# Side-chain swaps in a minibinder against Sporomusa methionine synthase

A protein surface built from helices presents ridges and hollows, with oily side chains lying close to charged ones. A binder has to match that relief and shield the apolar parts from water without stranding a charge. Here the surface belonged to methionine synthase from Sporomusa, possibly a single domain of the enzyme, and the binder was a 63-residue protein of three helices.

Target sequence: MEKLLEQIRSAIWEHDAKKVKALTEQAVAEKIEVTTIVNHGLVEGMNQIGEKFKSGNVFIPEVLISARAMMAGMAVVKPLLLEAGVKEKGLLVIGAVKEDLHDIGKNIVTIMFEGAGYKVVDLGLDVSTEKYISAIDEHKPDFVGLAALLTTTMPHMRDTTKAIKEKYPHIKVIVGGAPITQAFANEIGADIYAGDAAMAVERANVVFEN

Starting binder: SEDEKLVETLISALANNPFPNFAHLVMFLMKVLEVIEKSDVDKEKYTKKAIEAFQIGFDKMRQ

In silico complex, binder last:
Amino acid sequence: MEKLLEQIRSAIWEHDAKKVKALTEQAVAEKIEVTTIVNHGLVEGMNQIGEKFKSGNVFIPEVLISARAMMAGMAVVKPLLLEAGVKEKGLLVIGAVKEDLHDIGKNIVTIMFEGAGYKVVDLGLDVSTEKYISAIDEHKPDFVGLAALLTTTMPHMRDTTKAIKEKYPHIKVIVGGAPITQAFANEIGADIYAGDAAMAVERANVVFEN
Amino acid sequence: SEDEKLVETLISALANNPFPNFAHLVMFLMKVLEVIEKSDVDKEKYTKKAIEAFQIGFDKMRQ
Repeated sequence: MEKLLEQIRSAIWEHDAKKVKALTEQAVAEKIEVTTIVNHGLVEGMNQIGEKFKSGNVFIPEVLISARAMMAGMAVVKPLLLEAGVKEKGLLVIGAVKEDLHDIGKNIVTIMFEGAGYKVVDLGLDVSTEKYISAIDEHKPDFVGLAALLTTTMPHMRDTTKAIKEKYPHIKVIVGGAPITQAFANEIGADIYAGDAAMAVERANVVFEN
Repeated sequence: SEDEKLVETLISALANNPFPNFAHLVMFLMKVLEVIEKSDVDKEKYTKKAIEAFQIGFDKMRQ
């Protein structure tokens, strides 16, 4: 397990997207948990590139090539979860709020929730209140996730959260994103604040079990 | 333009928003560059601005 994760990290350093893809496929075939592959292989390999960038040993072109290699591995993990028919704990509807294009954290959250046994319906980016409501009516989720990267889109998160909680008081609203704090989550009436994807899954699991 | 306002908002996020780690910052940069490429904007100008904002955001992560 650790040797294969090290090989993934090394392939990212080597800028070898095909090798990252193949090693990630091998890690999946060896039944390594998806969260481990993502966090300790793919993300960690890229974080180690960050140390080389800090020391002046790589520059932005190399950083981007390594990031493309990491994304080749991410692409392997995402559809395999969907195909596996993972046992469902519950259903999450997730999106980035209106005028927000933050899909990076949302995609990591999606992967981690699917790995934890949830079904995820991803509404994408720039998601209006009406689109959230339509998806809730269609899918009857246990959780609705709202992401905002930008301070200018936080009011959209507030408006959508309030609309959801007013119409569906039983649905648990999870909020997150770089500018989002626990204090803001409390203010807008969200049920769960999560500072990262692991916290989102952990807190959702606690609520779901109760 | 609407495209320029969106691109400028995303570039500002690169420089000013906290990111949990380098991988997240770089993945966001890749998304910003993708949006620039698909937008009706001066691609050379905004690519340079995005890279400058990325450097600012990275420098802040080390503080």

All structures and outcomes described here were computed, and none was measured at the bench. Each variant carried one swap and was compared with the current lead, the best design up to that point.

## M30G

Binder M30, in the second helix, lay against target A67, R68 and M71. With glycine in its place, the variant was predicted to bind far more weakly.

G30 had no lasting contact, and the binder shifted, losing interactions with target N47 and gaining others with A116 and E202. Removing the whole side chain probably cost apolar packing, and glycine may also have loosened the helix.

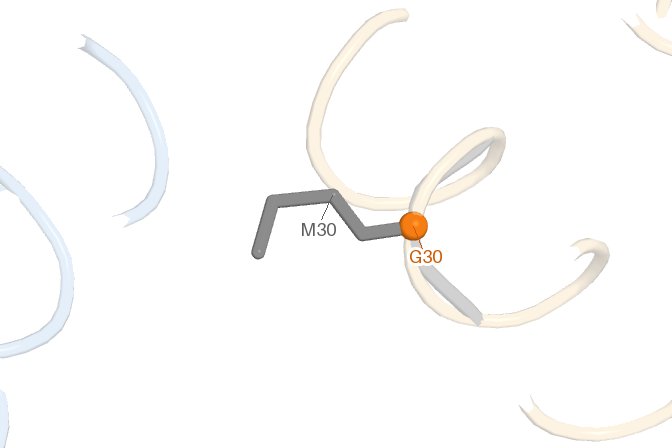
M30G with the old binder overlaid on the new pose, the old side chain gray and the new residue orange; target residues are blue in close-ups, but none is near enough here. The close-ups each come from a single predicted structure, whose polar contacts are dashed; the text goes by what most predictions agree on, which may be fewer bonds.

## L29K

Binder L29, also in the second helix, only grazed target L64. Swapping it for lysine had a strongly negative predicted effect.

The variant could not be placed on the target with confidence. So slight a contact hardly explains this, but a charge in a partly buried position may have disturbed the binder's fold or its apolar face.

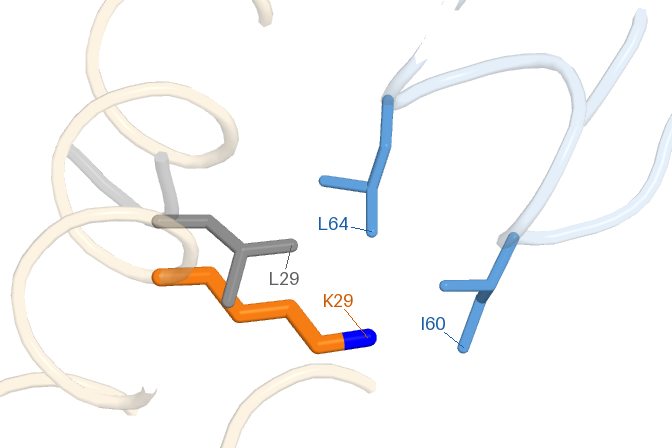
L29K beside target I60 and L64.

## M30T

Threonine replaced binder M30, the partner of target A67, R68 and M71. Predicted binding was about the same, and methionine stayed.

In a shifted pose, T30 kept only target M71, while binder V26 reached target A67 and binder H24 formed a hydrogen bond with target E88. Set beside glycine, this suggests that a modest side chain sufficed where having none did not.

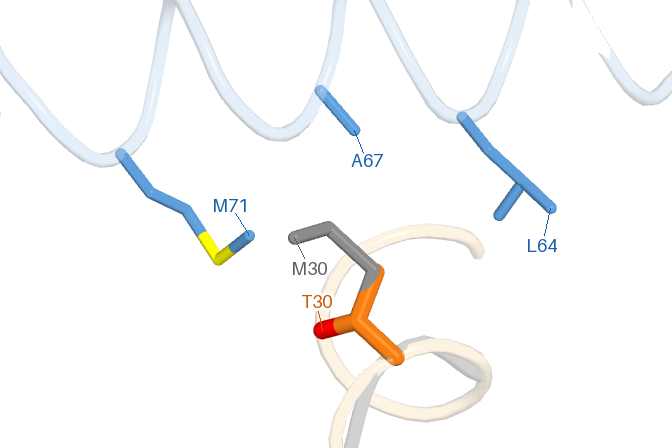
M30T with target L64, A67 and M71, the old binder overlaid on the new pose.

## V26M

Binder V26, in the second helix, rested on target M46 and V63. The methionine variant was predicted to bind more weakly.

M26 additionally reached target L64 and A67, but binder F22 lost its backbone hydrogen bond to target N47, and binder Q55 left target F53. The longer side chain may have propped the surfaces apart.

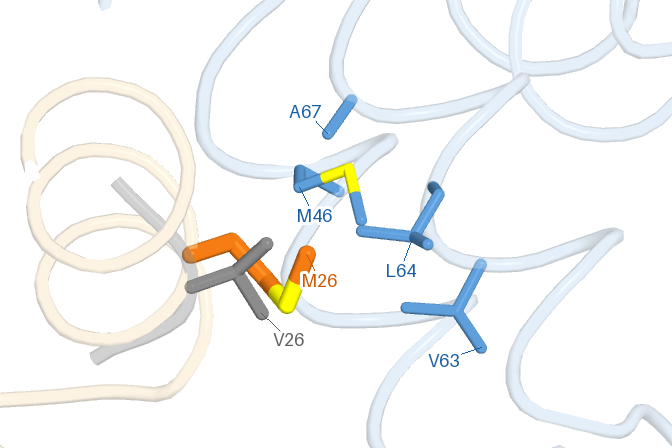
V26M among target M46, V63, L64 and A67.

## P18I

Binder P18, in the loop after the first helix, brushed target A178. Isoleucine left the prediction essentially unchanged and was not kept.

I18 found no steady partner, although the pose moved and nearby binder residues met target G115 and A116. The side chain itself seemed to contribute little.

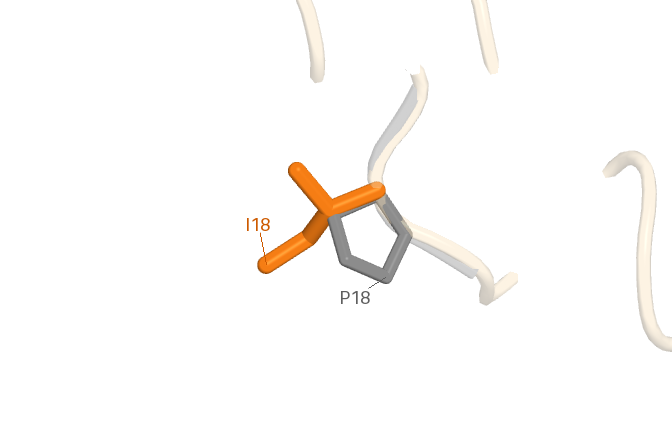
P18I with the old binder overlaid on the new pose and no target residue near enough to draw.

## K31F

Binder K31, in the second helix, made glancing contact with target L101, D103 and L125. The predicted effect of phenylalanine was neutral, so the starting design remained the current lead.

F31 settled against target I111 in a shifted pose, while binder N21 and A23 lost their contacts with target N47. The gain and the losses may have cancelled.

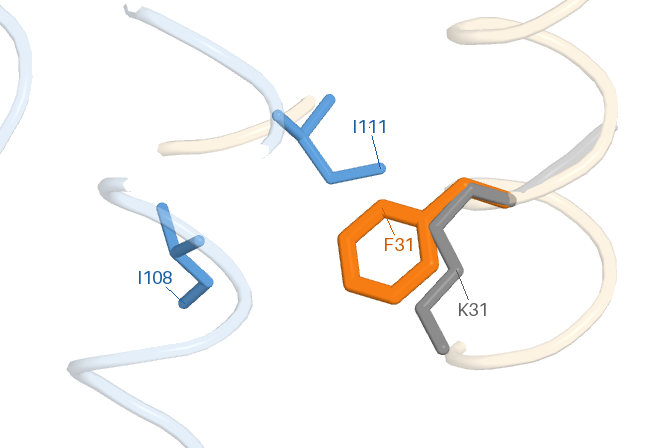
K31F with target I108 and I111, the old binder overlaid on the new pose.

## I51E

Binder I51, in the third helix, leaned on target I60. With glutamate there, the variant was predicted to bind more tightly, and it became the current lead.

E51 still touched target I60, so the contacts do not explain the gain. One possibility is that this position was partly exposed, letting glutamate's methylene groups meet the target while its carboxylate stayed in water.

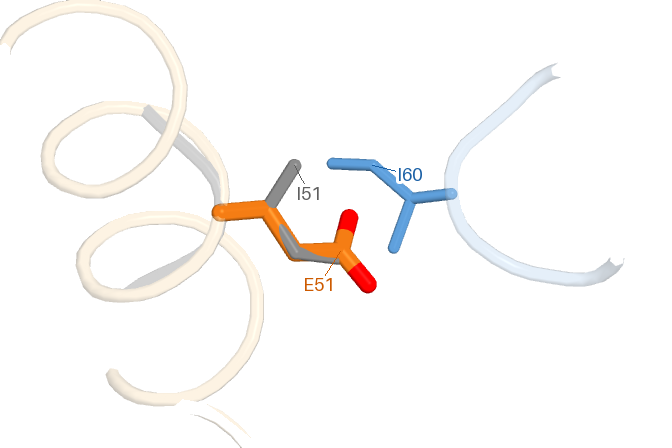
I51E next to target I60, the old binder overlaid on the new pose.

## N17M

Binder loop residue N17 had formed a hydrogen bond to the backbone of target L149 in the starting design, but had no steady partner in the current lead. The predicted effect of methionine was positive, and the swap was carried forward with I51E.

M17 lay across target M112, G115, A116 and V201, although binder N21 and A23 lost contacts with target N47. Glycine and alanine leave a low spot on a helix, and a flexible apolar side chain probably suited it well.

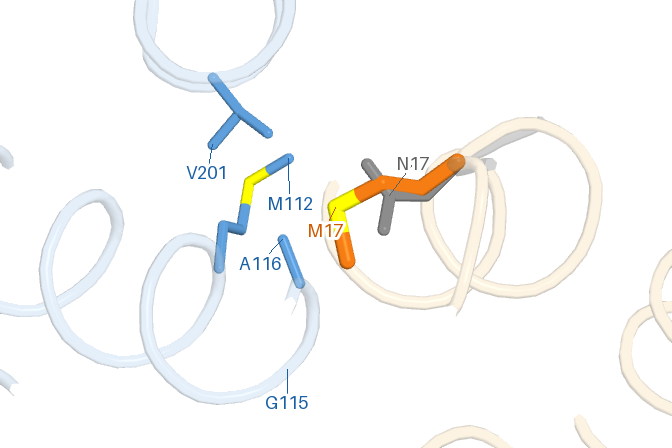
N17M with target M112, G115, A116 and V201.

## V26T

In the current lead, binder V26 touched target M46, V63 and A67. The threonine variant was predicted to bind about equally well, and valine was retained.

T26 kept the same partners. Threonine has nearly the shape of valine, so this result and that of V26M suggest that size mattered more here than strict hydrophobicity.

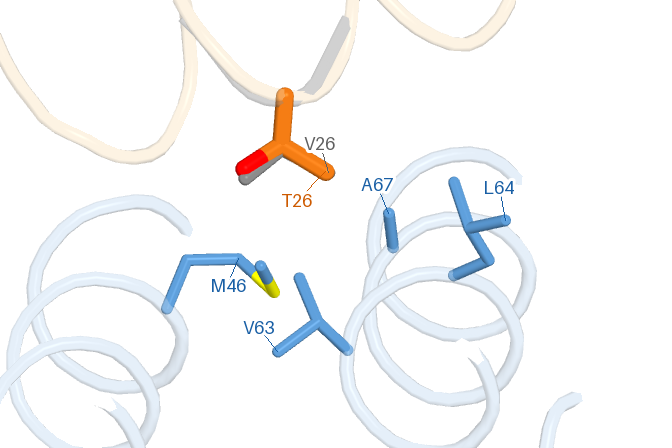
V26T among target M46, V63, L64 and A67.

## H24N

Binder H24, in the second helix, shared a hydrogen bond with target E88. Asparagine made no appreciable difference to predicted binding and was not adopted.

N24 bonded instead to the backbone of target E114 and G115, while binder M17 lost target V201 and binder F22 lost target F53. One polar arrangement apparently stood in for another.

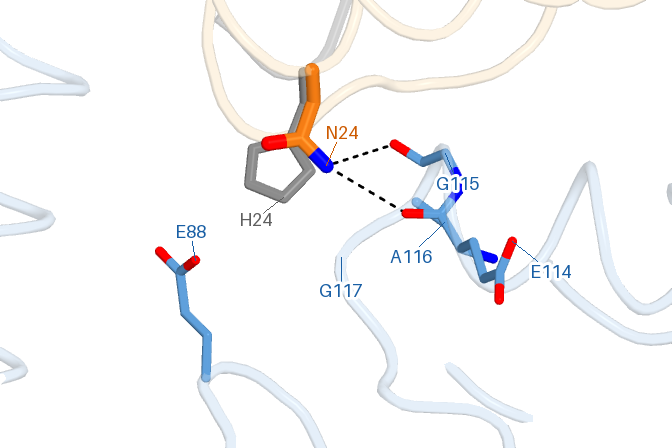
H24N with target E88, E114, G115, A116 and G117.

## E51D

Binder E51, lying against target I60, was shortened to aspartate. The predicted effect was neutral, and glutamate stayed.

D51 also reached target I60. Since isoleucine and both acids made this contact, the preference for the acids probably reflected charge or polarity more than length.

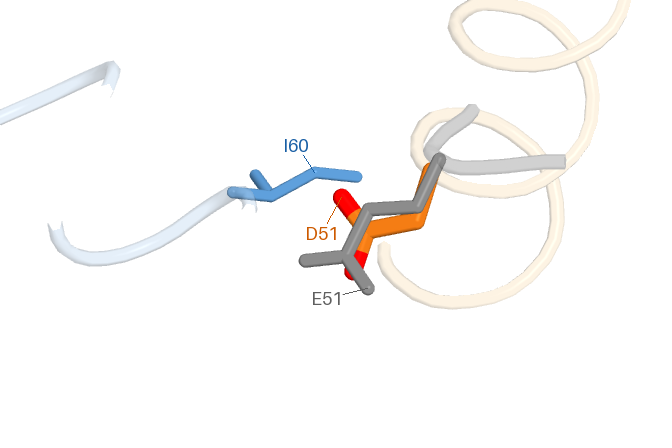
E51D beside target I60.

## F22L

Binder F22, at the start of the second helix, covered target M46, I49, G50, F53 and V63. With leucine, predicted binding held level, and the current lead was unchanged.

L22 only skimmed target M46, N47 and G50, and binder L33 lost target L64. The contacts do not explain this tolerance, a reminder that a broad footprint need not make a residue indispensable.

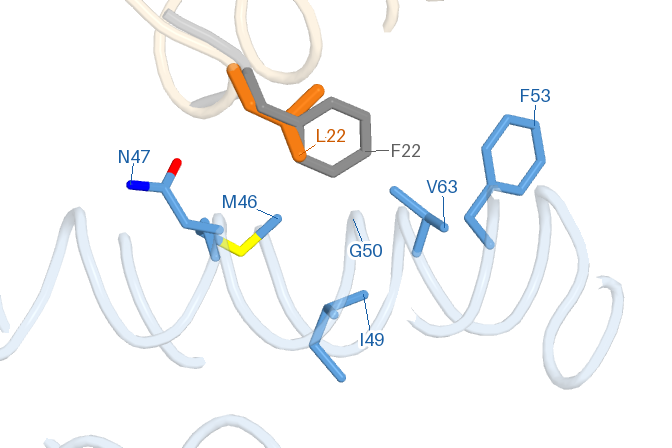
F22L with target M46, N47, I49, G50, F53 and V63.

## L6D

Binder L6, in the first helix, sat against target I108. The aspartate variant was predicted to bind more tightly, making L6D/N17M/I51E the current lead.

D6 kept that contact, and binder L10 gained target I108 and M112, while binder F22 lost target F53. The smaller residue may have let the first helix settle closer, so that its neighbour a turn away could bury more apolar surface.

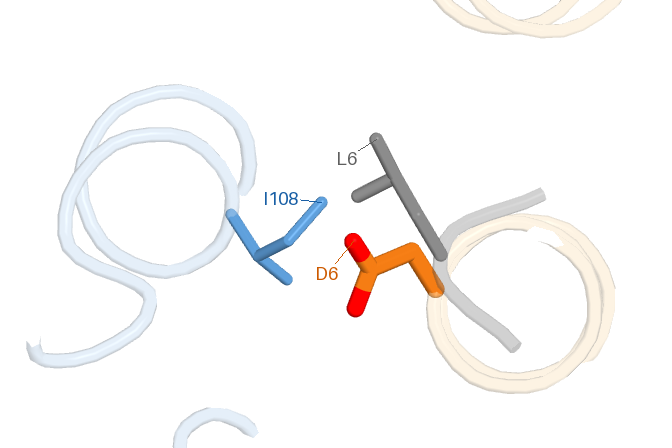
L6D next to target I108.

## M17S

Binder M17 now spanned target G115, A116 and V201. Replacing it with serine had a negative predicted effect.

S17 made no lasting contact, and binder P20 lost target A116, although binder F22 regained target F53. Serine thus resembled the original asparagine, supporting the inference that this position benefited from apolar reach.

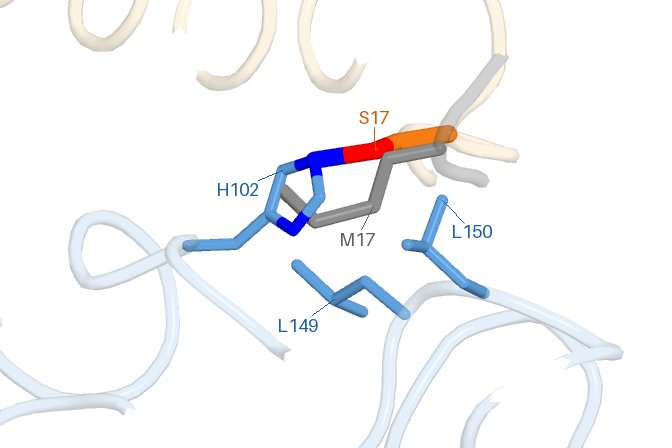
M17S with target H102, L149 and L150, the old binder overlaid on the new pose.

## A23L

Binder A23, in the second helix, met target M46 and M70. The variant with leucine was predicted to bind more weakly.

L23 kept only target M70. Binder H24 lost its hydrogen bond to target E88, and binder V26 came away from target M46 and A67. The space probably fitted a methyl group, with leucine lifting the neighbouring residues off the surface.

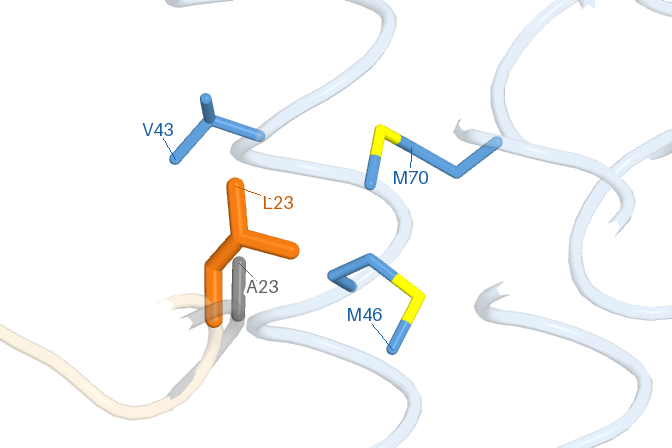
A23L with target V43, M46 and M70.

## R62N

Binder R62, near the end of the third helix, lay alongside target K54. Asparagine left predicted binding much as it was, and arginine was kept.

N62 scarcely reached target K54. The original contact, between two positively charged residues, had probably been worth little.

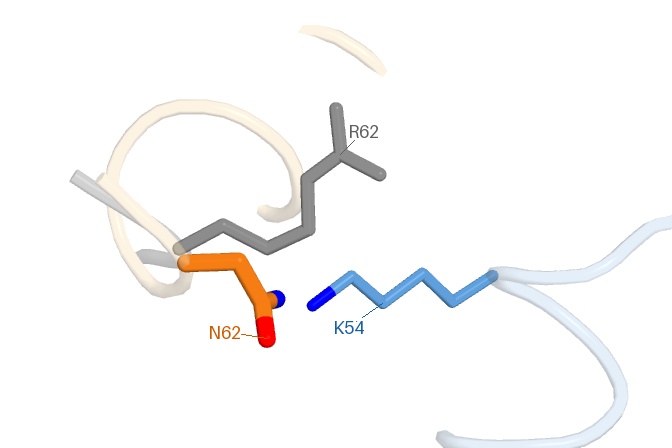
R62N near target K54.

## T9W

Binder T9, in the first helix, had only marginal contact with target I108. The predicted effect of tryptophan was negative.

W9 reached target I108, M112, D196 and A197, but binder F28 lost target G115 and binder K31 lost target I111. The large ring seems to have made its contacts at the expense of the second helix.

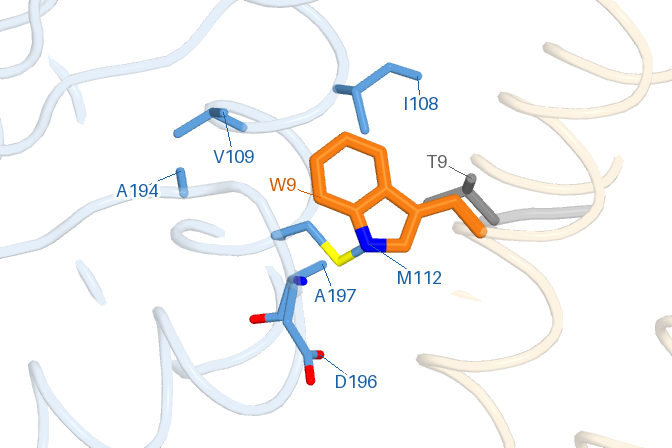
T9W among target I108, V109, M112, A194, D196 and A197.

## P20R

Binder loop residue P20 rested against target A116. With arginine, the variant was predicted to bind more weakly, and proline stayed.

R20 formed a salt bridge with target E88, while binder H24 lost its hydrogen bond to that residue and binder F22 regained target F53. The ion pair probably did not repay the displaced bond and the loss of proline's packing and rigidity.

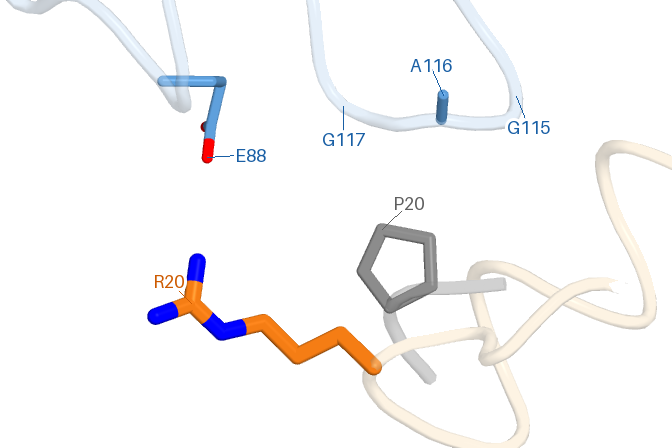
P20R with target E88, G115, A116 and G117.

## The final design: L6D/N17M/I51E

The best design overall was L6D/N17M/I51E. It was predicted to bind far more tightly than the starting design, and its interface was modelled with confidence.

Final binder: SEDEKDVETLISALANMPFPNFAHLVMFLMKVLEVIEKSDVDKEKYTKKAEEAFQIGFDKMRQ

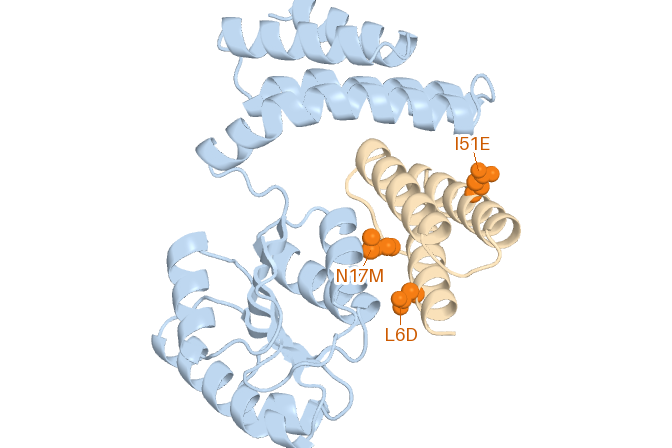
The whole final complex, with the target pale blue, the binder pale orange and the side chains from L6D/N17M/I51E as orange spheres.

## What this target wants from a binder

The predictions favored a largely apolar interface centred on the binder's second helix. Binder F22, A23, V26, M27, L29 and M30 covered the target surface around M46, V63, L64, A67, M70 and M71. Within that helix, the preferences were a small residue at 23, valine or its look-alike threonine at 26, leucine over lysine at 29, and methionine or threonine over glycine at 30. Position 22 accepted phenylalanine or leucine, and position 24 accepted histidine or asparagine as a hydrogen-bonding partner.

Around this centre, the predictions favored a long apolar side chain at binder position 17, reaching target G115, A116 and V201, along with proline at binder position 20. Acidic residues fared better than the original branched apolar ones at binder positions 6 and 51, even though they faced target I108 and I60. Binder positions 18, 31 and 62 were indifferent to the swaps tried.

The changes to avoid, by these predictions, were glycine at binder position 30, lysine at 29, a short polar residue at 17, arginine at 20 and extra bulk at 9, 23 or 26. Those larger side chains repeatedly displaced contacts made by other residues, so a swap is best judged by how the whole binder sits afterwards.